Scientist: The target is a pentatricopeptide repeat-containing protein from Brassica: MIILLQGEVHRLWEDECKKKEKLEDDEYRNVISSLFKLDDVEGAEKVYGEWKPDGPKLDLSIPGLLISRFCAERNELKVGELMSSIGKKRNGMHLRMVRAL

The starting nanobody, numbered sequentially along its chain, is: QVQLVESGGGLVQPGGSLRLSCAASGISIRLNSVGWYRQAPGKQRELVARSNASGNLYYADSVKGRFTISRDNDKSTVYLQMNSLKPEDTAVYYCNIRIVIIRTLHVVNSWGQGTQVTVSS

Colleague: All structures and binding outcomes here are computed predictions about the interface, with no experiment behind them.

Scientist: The first variant is L31Y/R98G. What do the old residues touch, and how does it fare?

Colleague: The binder's Leu31, in CDR1, has a backbone hydrogen bond to target Asn30. Arg98, in CDR3, forms salt bridges with target Glu21, Glu24 and Glu27 and a hydrogen bond to the Lys22 backbone. The variant is far less likely to bind, by the model, so the starting design remains the reference. No reliable complex emerges. Removing a positive charge from an acidic cluster is a plausible cause, though the replacements aren't separated here.

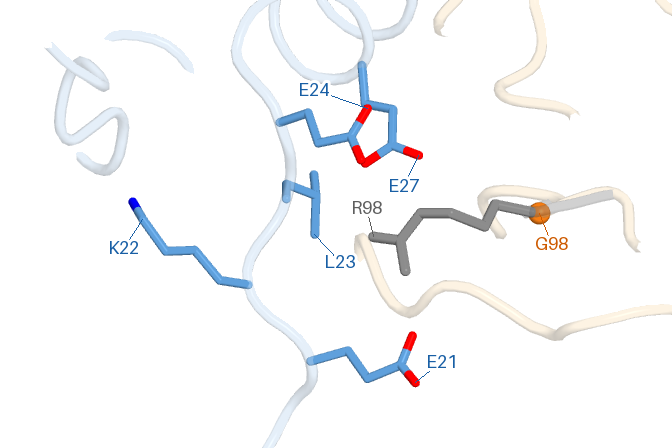
R98G beside target Glu21, Glu24 and Glu27, with the old side chain gray, the new one orange and target residues blue. Throughout, dashed lines are the polar contacts of just the one model drawn; the text goes by what most predictions agree on, which may be fewer bonds.

Scientist: What about S33A/A53L?

Colleague: Ser33 in CDR1 grazes target Glu24 and Glu27, and Ala53 in CDR2 has a backbone hydrogen bond to target Asp26. The calculation sees little difference, and the reference stays. Ala33 has no lasting contact, while Leu53 keeps the bond and rests against target Asp26, Glu27 and Asn30. The binder moves, gaining a salt bridge from its Arg103 to target Asp40 but losing Leu31's bond and Arg98's bridge to Glu24. Gains and losses may cancel.

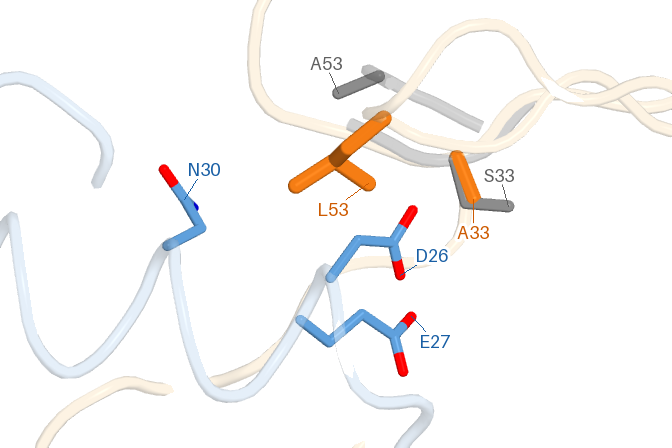
S33A/A53L with target Asp26, Glu27 and Asn30.

Scientist: How does L31D/N52R do?

Colleague: Leu31 has its backbone bond to target Asn30, and Asn52 in CDR2 lies against target Asp26. This variant is favored by the calculation and becomes the reference. Asp31 keeps the backbone bond, and Arg52 reaches target Glu24, lying along it and forming a salt bridge. The binder's Ser33 gains a hydrogen bond to Glu24, while Ser54 loses one to target Arg29. Another positive charge probably suits this acidic surface, but either replacement could be responsible.

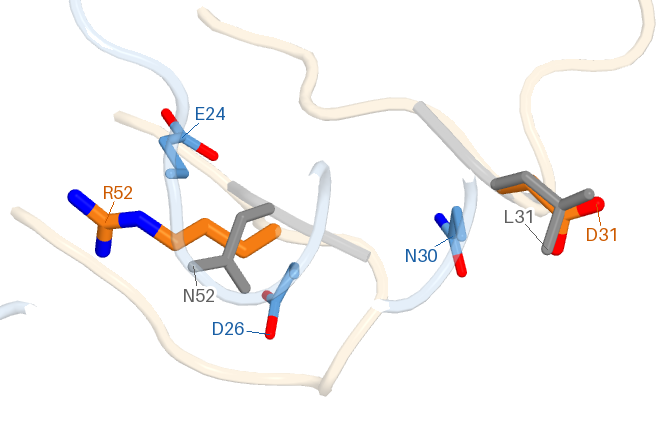
L31D/N52R with target Glu24, Asp26 and Asn30.

Scientist: And S54M/N109L on that reference?

Colleague: Ser54 touches target Asp26 and has a backbone hydrogen bond to it, while Asn109 in CDR3 hydrogen-bonds to target Glu21. By the model, binding becomes less likely, so neither replacement is kept. The new side chains touch the same partners, but both bonds disappear. The binder also repositions, bringing its Val108 against target Leu12 and its His106 off target Lys20. Trading hydrogen bonds for greasy contacts with carboxylates is probably a poor exchange.

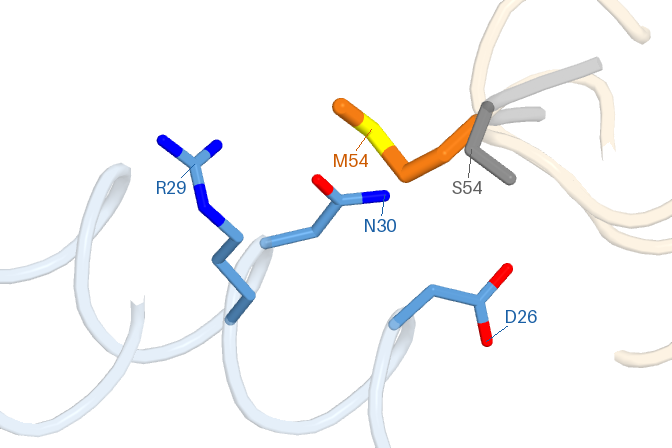
S54M with target Asp26, Arg29 and Asn30.

Scientist: What happens with D31H/R98N?

Colleague: Asp31 has the backbone bond to target Asn30, and Arg98 engages the target's glutamate cluster. The calculation strongly disfavors the pair and cannot place the binder with confidence. Asparagine can donate hydrogen bonds, but it is short and neutral, so it presumably cannot stand in for arginine. His31's share is unknown.

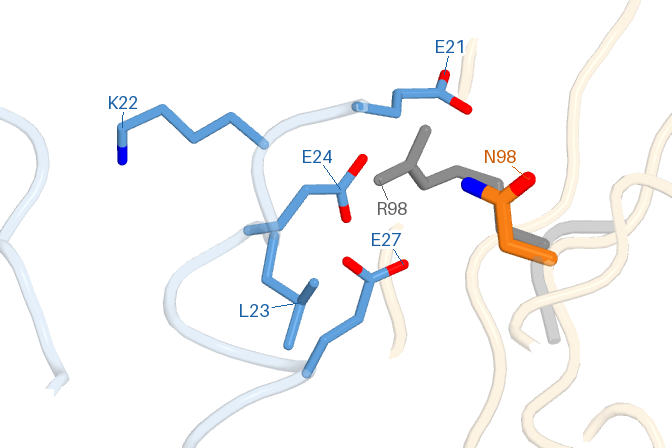
R98N with target Glu21, Lys22, Glu24 and Glu27.

Scientist: What does I102S do?

Colleague: Ile102 in CDR3 sits against target Val31 and Leu35. With serine there, the design is less likely to bind, by the model, and the reference stands. Ser102 only brushes Val31. This part of the target is hydrophobic, and a small polar side chain probably leaves it poorly covered.

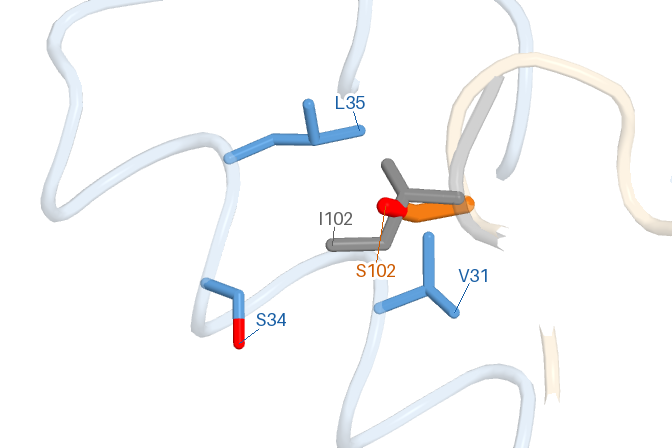
I102S with target Val31, Ser34 and Leu35.

Scientist: And A53L by itself?

Colleague: In this reference, Ala53 makes only glancing contact with target Asp26 and Asn30. The predicted chance of binding is essentially unchanged, so alanine stays. Leu53 makes a backbone hydrogen bond to Asp26 and nestles against target Asp26, Glu27 and Asn30. However, the binder's Asp31 loses its bond to Asn30, and Ser33 and Arg98 lose their links to target Glu24. The extra packing seems to be paid for nearby.

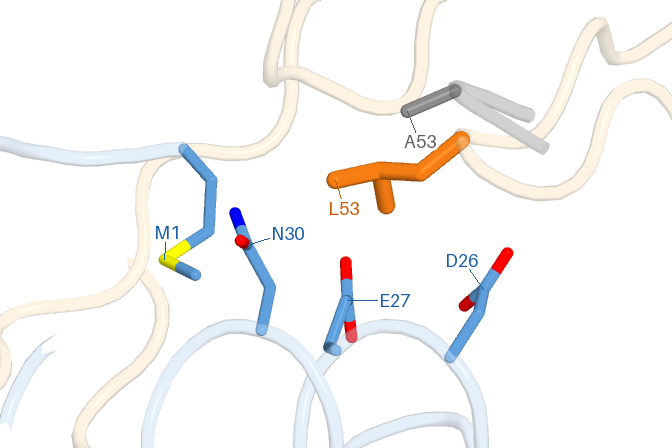
A53L with target Asp26, Glu27 and Asn30.

Scientist: How about R98Y/L105V?

Colleague: Arg98 bridges the target's glutamates, while Leu105, also in CDR3, lies on target Leu23, Val31 and Val47. The model makes this variant much less likely to bind, and it is dropped. There is no trustworthy arrangement to inspect. Tyrosine lacks the charge and valine has less reach than leucine, so both could contribute.

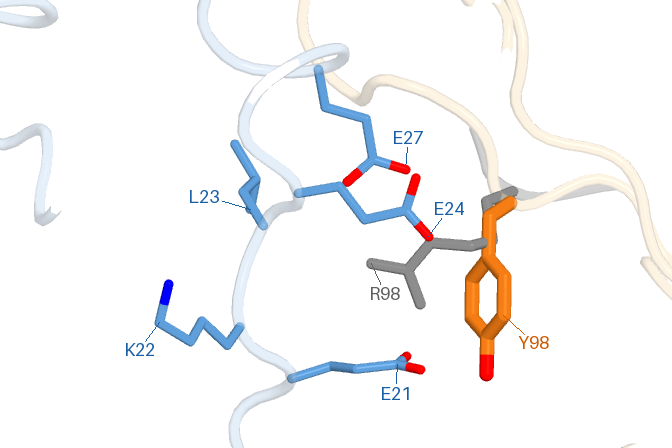
R98Y with target Glu21, Glu24 and Glu27.

Scientist: What comes of R98L/V107A?

Colleague: Arg98 has its salt bridges, and Val107 in CDR3 leans on target Glu21. This pair is heavily disfavored by the calculation, leaving the reference as it is. No dependable binding mode appears. Leucine would put a nonpolar group among negative charges, which could be enough to explain it, and the alanine's own effect can't be read from this pair.

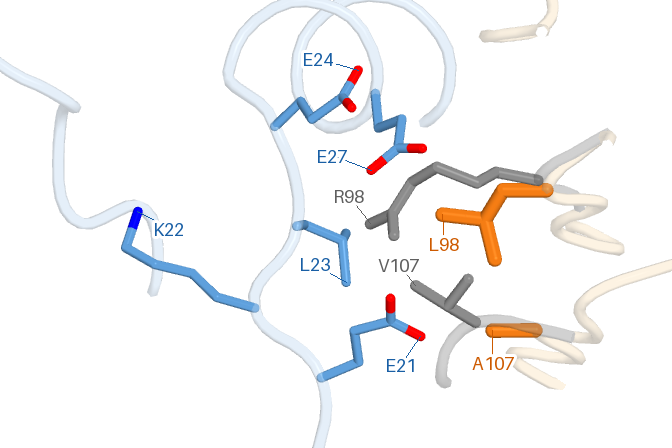
R98L/V107A with target Glu21, Leu23, Glu24 and Glu27.

Scientist: What does the model say about V107Y?

Colleague: This changes only the valine resting on target Glu21. Binding is predicted to be far less likely, and the replacement is discarded. The model finds no convincing complex, so I can only infer that the aromatic ring is too bulky for the place where CDR3 meets the target's loop.

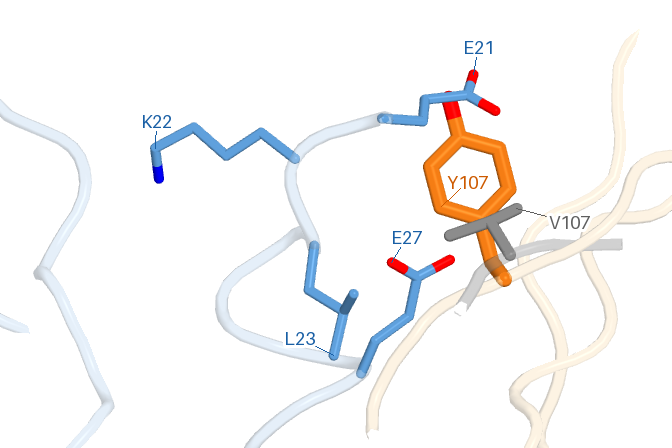
V107Y with target Glu21, Lys22, Leu23 and Glu27.

Scientist: And R98W alone?

Colleague: It replaces the arginine that links target Glu21, Glu24, Glu27 and the Lys22 backbone. The calculation disfavors it by a wide margin, so Arg98 stays. The binder has no settled placement, and this time position 98 alone is responsible. Tryptophan is large and can donate a hydrogen bond, which suggests those features cannot substitute for arginine's charge and flexible reach.

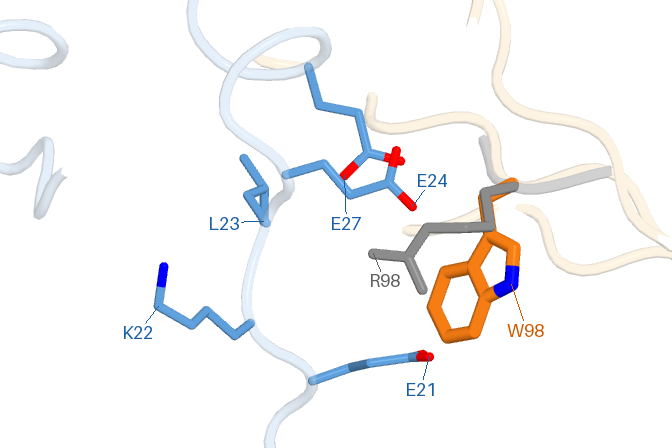
R98W with target Glu21, Lys22, Glu24 and Glu27.

Scientist: How does D31T/R98T compare?

Colleague: Asp31 bonds through its backbone to target Asn30, and Arg98 holds the same acidic cluster. By the model, this variant is far less likely to bind than the reference, and it yields no credible complex. Threonine's effect at 31 is unresolved, but the result fits every other loss of the charge at 98, whether the substitute is small, polar, aliphatic or aromatic.

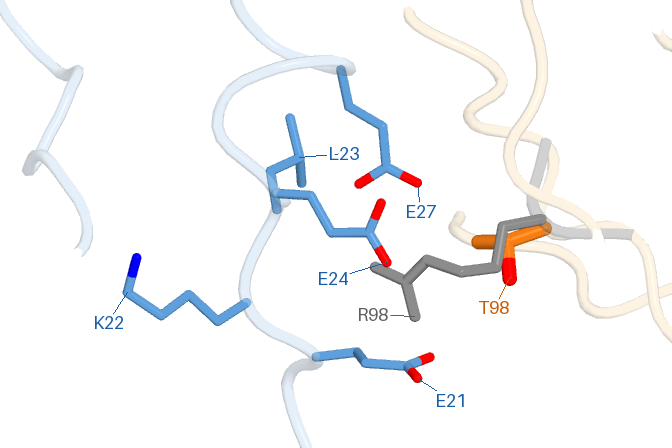
R98T with target Glu21, Glu24 and Glu27.

Scientist: What about V107A alone?

Colleague: Val107 rests on target Glu21. With alanine, the design is more likely to bind, by the model, and becomes the reference. The binder resettles, and Ala107 forms a main-chain hydrogen bond with the backbone of Glu21. Leu105 gains contact with target Glu50, although Ile102 leaves target Leu35, and Ser33's bond and Arg52's packing with target Glu24 go. A smaller side chain probably lets the backbones approach, which also fits the tyrosine result. The outcome for R98L/V107A therefore points to Leu98.

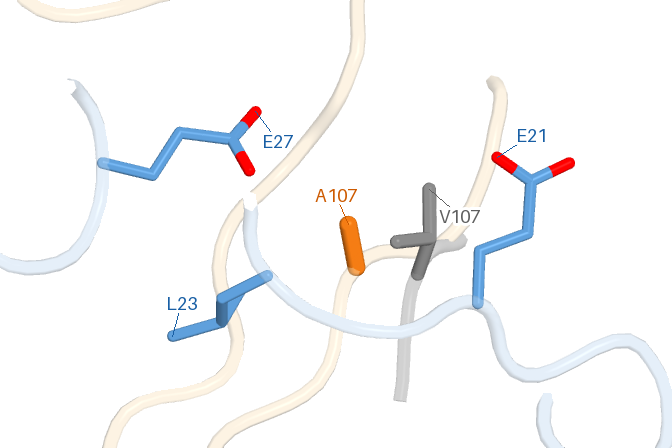
V107A with target Glu21, Leu23 and Glu27.

Scientist: What follows from N109D?

Colleague: Asn109 hydrogen-bonds to target Glu21. The replacement is disfavored by the calculation and isn't carried forward. Asp109 puts a negative charge close to Glu21, and the binder sits differently. Aspartate has nearly the shape of asparagine but lacks its donor group, so repulsion and the lost bond are the likely causes.

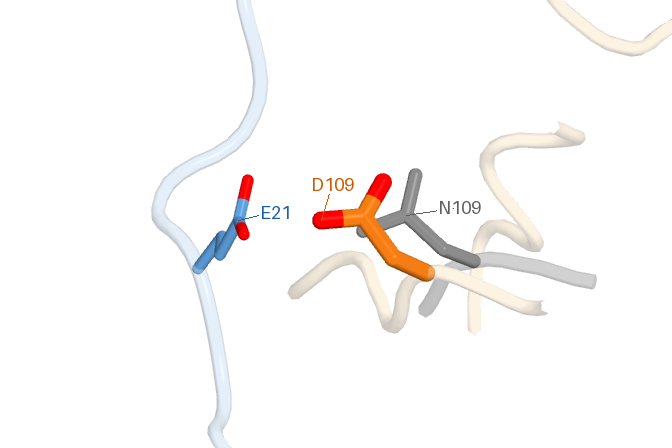
N109D with target Glu21.

Scientist: And S54L/L105P?

Colleague: Ser54 now only skims target Asp26 and Arg29, while Leu105 contacts target Leu23, Val47 and Glu50. The model rates binding as less likely, so the reference holds. Leu54 lies against Arg29, but Pro105 retains only Leu23, and the binder's Ile102 swaps target Val31 for Leu35. Proline's short reach and constrained backbone may be the cost, though the pair doesn't isolate it.

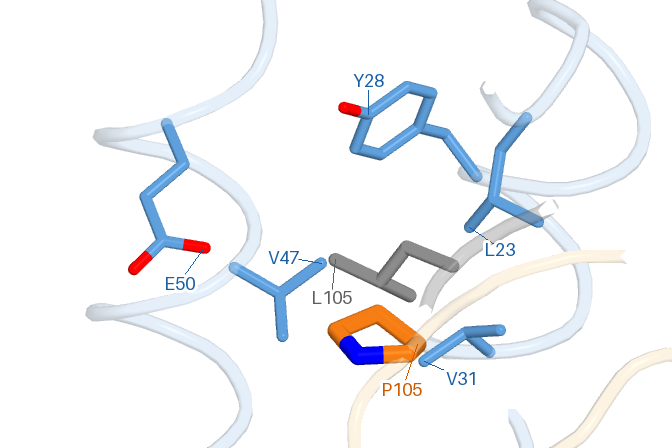
L105P with target Leu23, Val31, Val47 and Glu50.

Scientist: How does R52H fare?

Colleague: Arg52 forms a salt bridge with target Glu24 and touches target Asp26. The calculation has no real preference, and arginine is retained. His52 makes only faint contact with either residue. That salt bridge thus appears dispensable in this reference, unlike the network around Arg98, and the contacts don't explain why losing it costs so little.

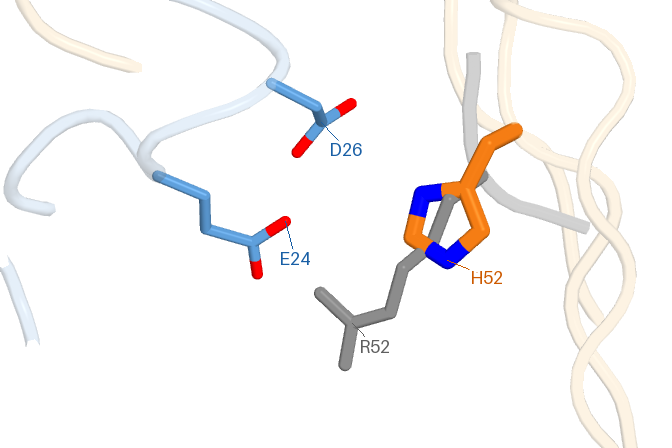
R52H with target Glu24 and Asp26.

Scientist: What happens with A53L/S54Y?

Colleague: Ala53 has a backbone hydrogen bond to target Asp26, and Ser54 lightly touches target Asp26 and Arg29. The calculation favors this variant, making it the reference. With the binder repositioned, Leu53 keeps the bond and contacts target Asp26, Glu27 and Asn30. Tyr54 lies across Asp26, Arg29 and Asn30 and hydrogen-bonds to the Asn30 backbone. Fuller coverage of this helix probably helps. A53L made little difference earlier, which hints at the tyrosine or the combination, but no variant has S54Y alone.

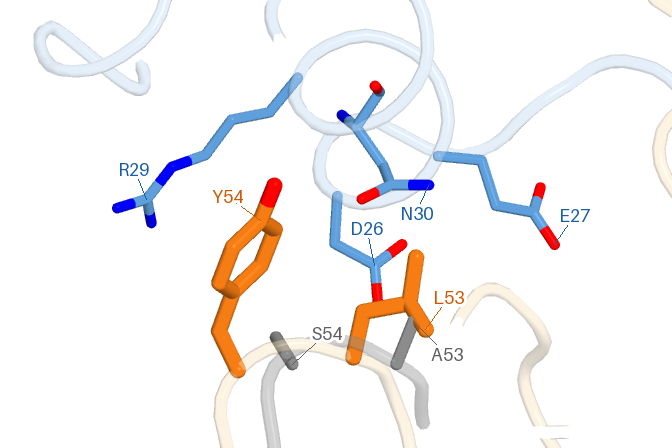
A53L/S54Y with target Asp26, Glu27, Arg29 and Asn30.

Scientist: What about N109R?

Colleague: Asn109 still has its hydrogen bond to target Glu21. The variant is about as likely to bind as the reference, by the model, so asparagine stays. Arg109 lies against Glu21 and forms a salt bridge with it, and as the binder adjusts, its Arg50 pairs with target Glu24. The added bridges bring no clear benefit. Given the leucine and aspartate variants, a hydrogen-bond donor may be all this position needs.

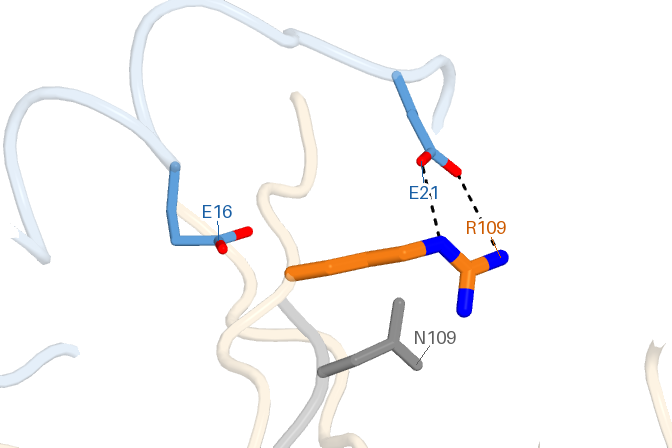
N109R with target Glu16 and Glu21.

Scientist: And D31F/Y54S?

Colleague: Asp31 hydrogen-bonds to target Asn30, and Tyr54 covers target Asp26, Arg29 and Asn30. The pair is disfavored by the calculation and is set aside. In the altered placement, Phe31 merely grazes target Met1 and Asn30, and Ser54 has just a backbone bond to Asp26. Losing the ring's coverage and the bonds to Asn30 probably matters, but the cost can't be divided between the replacements.

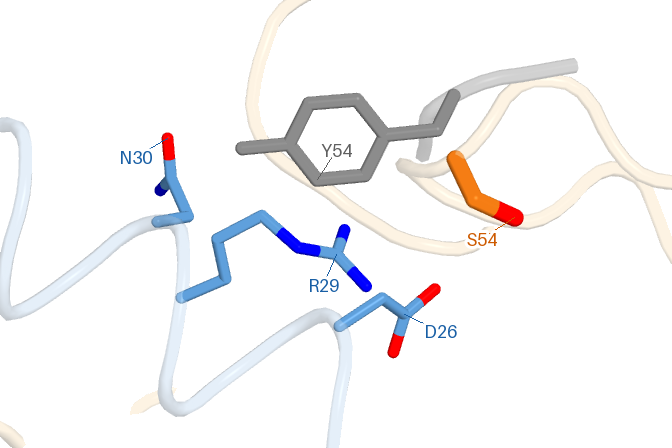
Y54S with target Asp26, Arg29 and Asn30.

Scientist: Which design comes out best overall?

Colleague: The one carrying L31D/N52R/A53L/S54Y/V107A. By the model, it is far more likely to bind than the start, and its interface is predicted with confidence. Its sequence is: QVQLVESGGGLVQPGGSLRLSCAASGISIRDNSVGWYRQAPGKQRELVARSRLYGNLYYADSVKGRFTISRDNDKSTVYLQMNSLKPEDTAVYYCNIRIVIIRTLHAVNSWGQGTQVTVSS

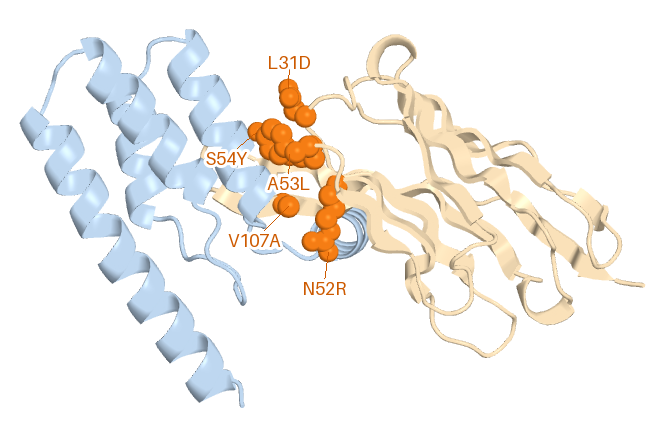
The whole final complex, with the target pale blue, the binder pale orange and side chains that differ from the start as orange spheres.

Scientist: So what does this target want from a binder?

Colleague: Above all, the predictions favor arginine at binder position 98, facing target Glu21, Glu24 and Glu27. Around it, they favor hydrophobic CDR3 side chains, with Val100 and Leu105 on target Leu23, Leu105 reaching target Val47, and Ile102 on target Val31. A small residue at 107 appears to allow backbone pairing with target Glu21, and a donor at 109, asparagine or arginine, suits that same glutamate.

Along the target helix from Asp26 to Asn30, they favor the binder's Leu53 and Tyr54 together, with Asp31 bonding to Asn30. Position 52 is more tolerant, accepting arginine or histidine. They argue against a neutral residue at 98, a bulky ring at 107, a small polar residue at 102 and a negative charge at 109. Shortening Leu105 also looks unfavorable, though that rests only on paired replacements.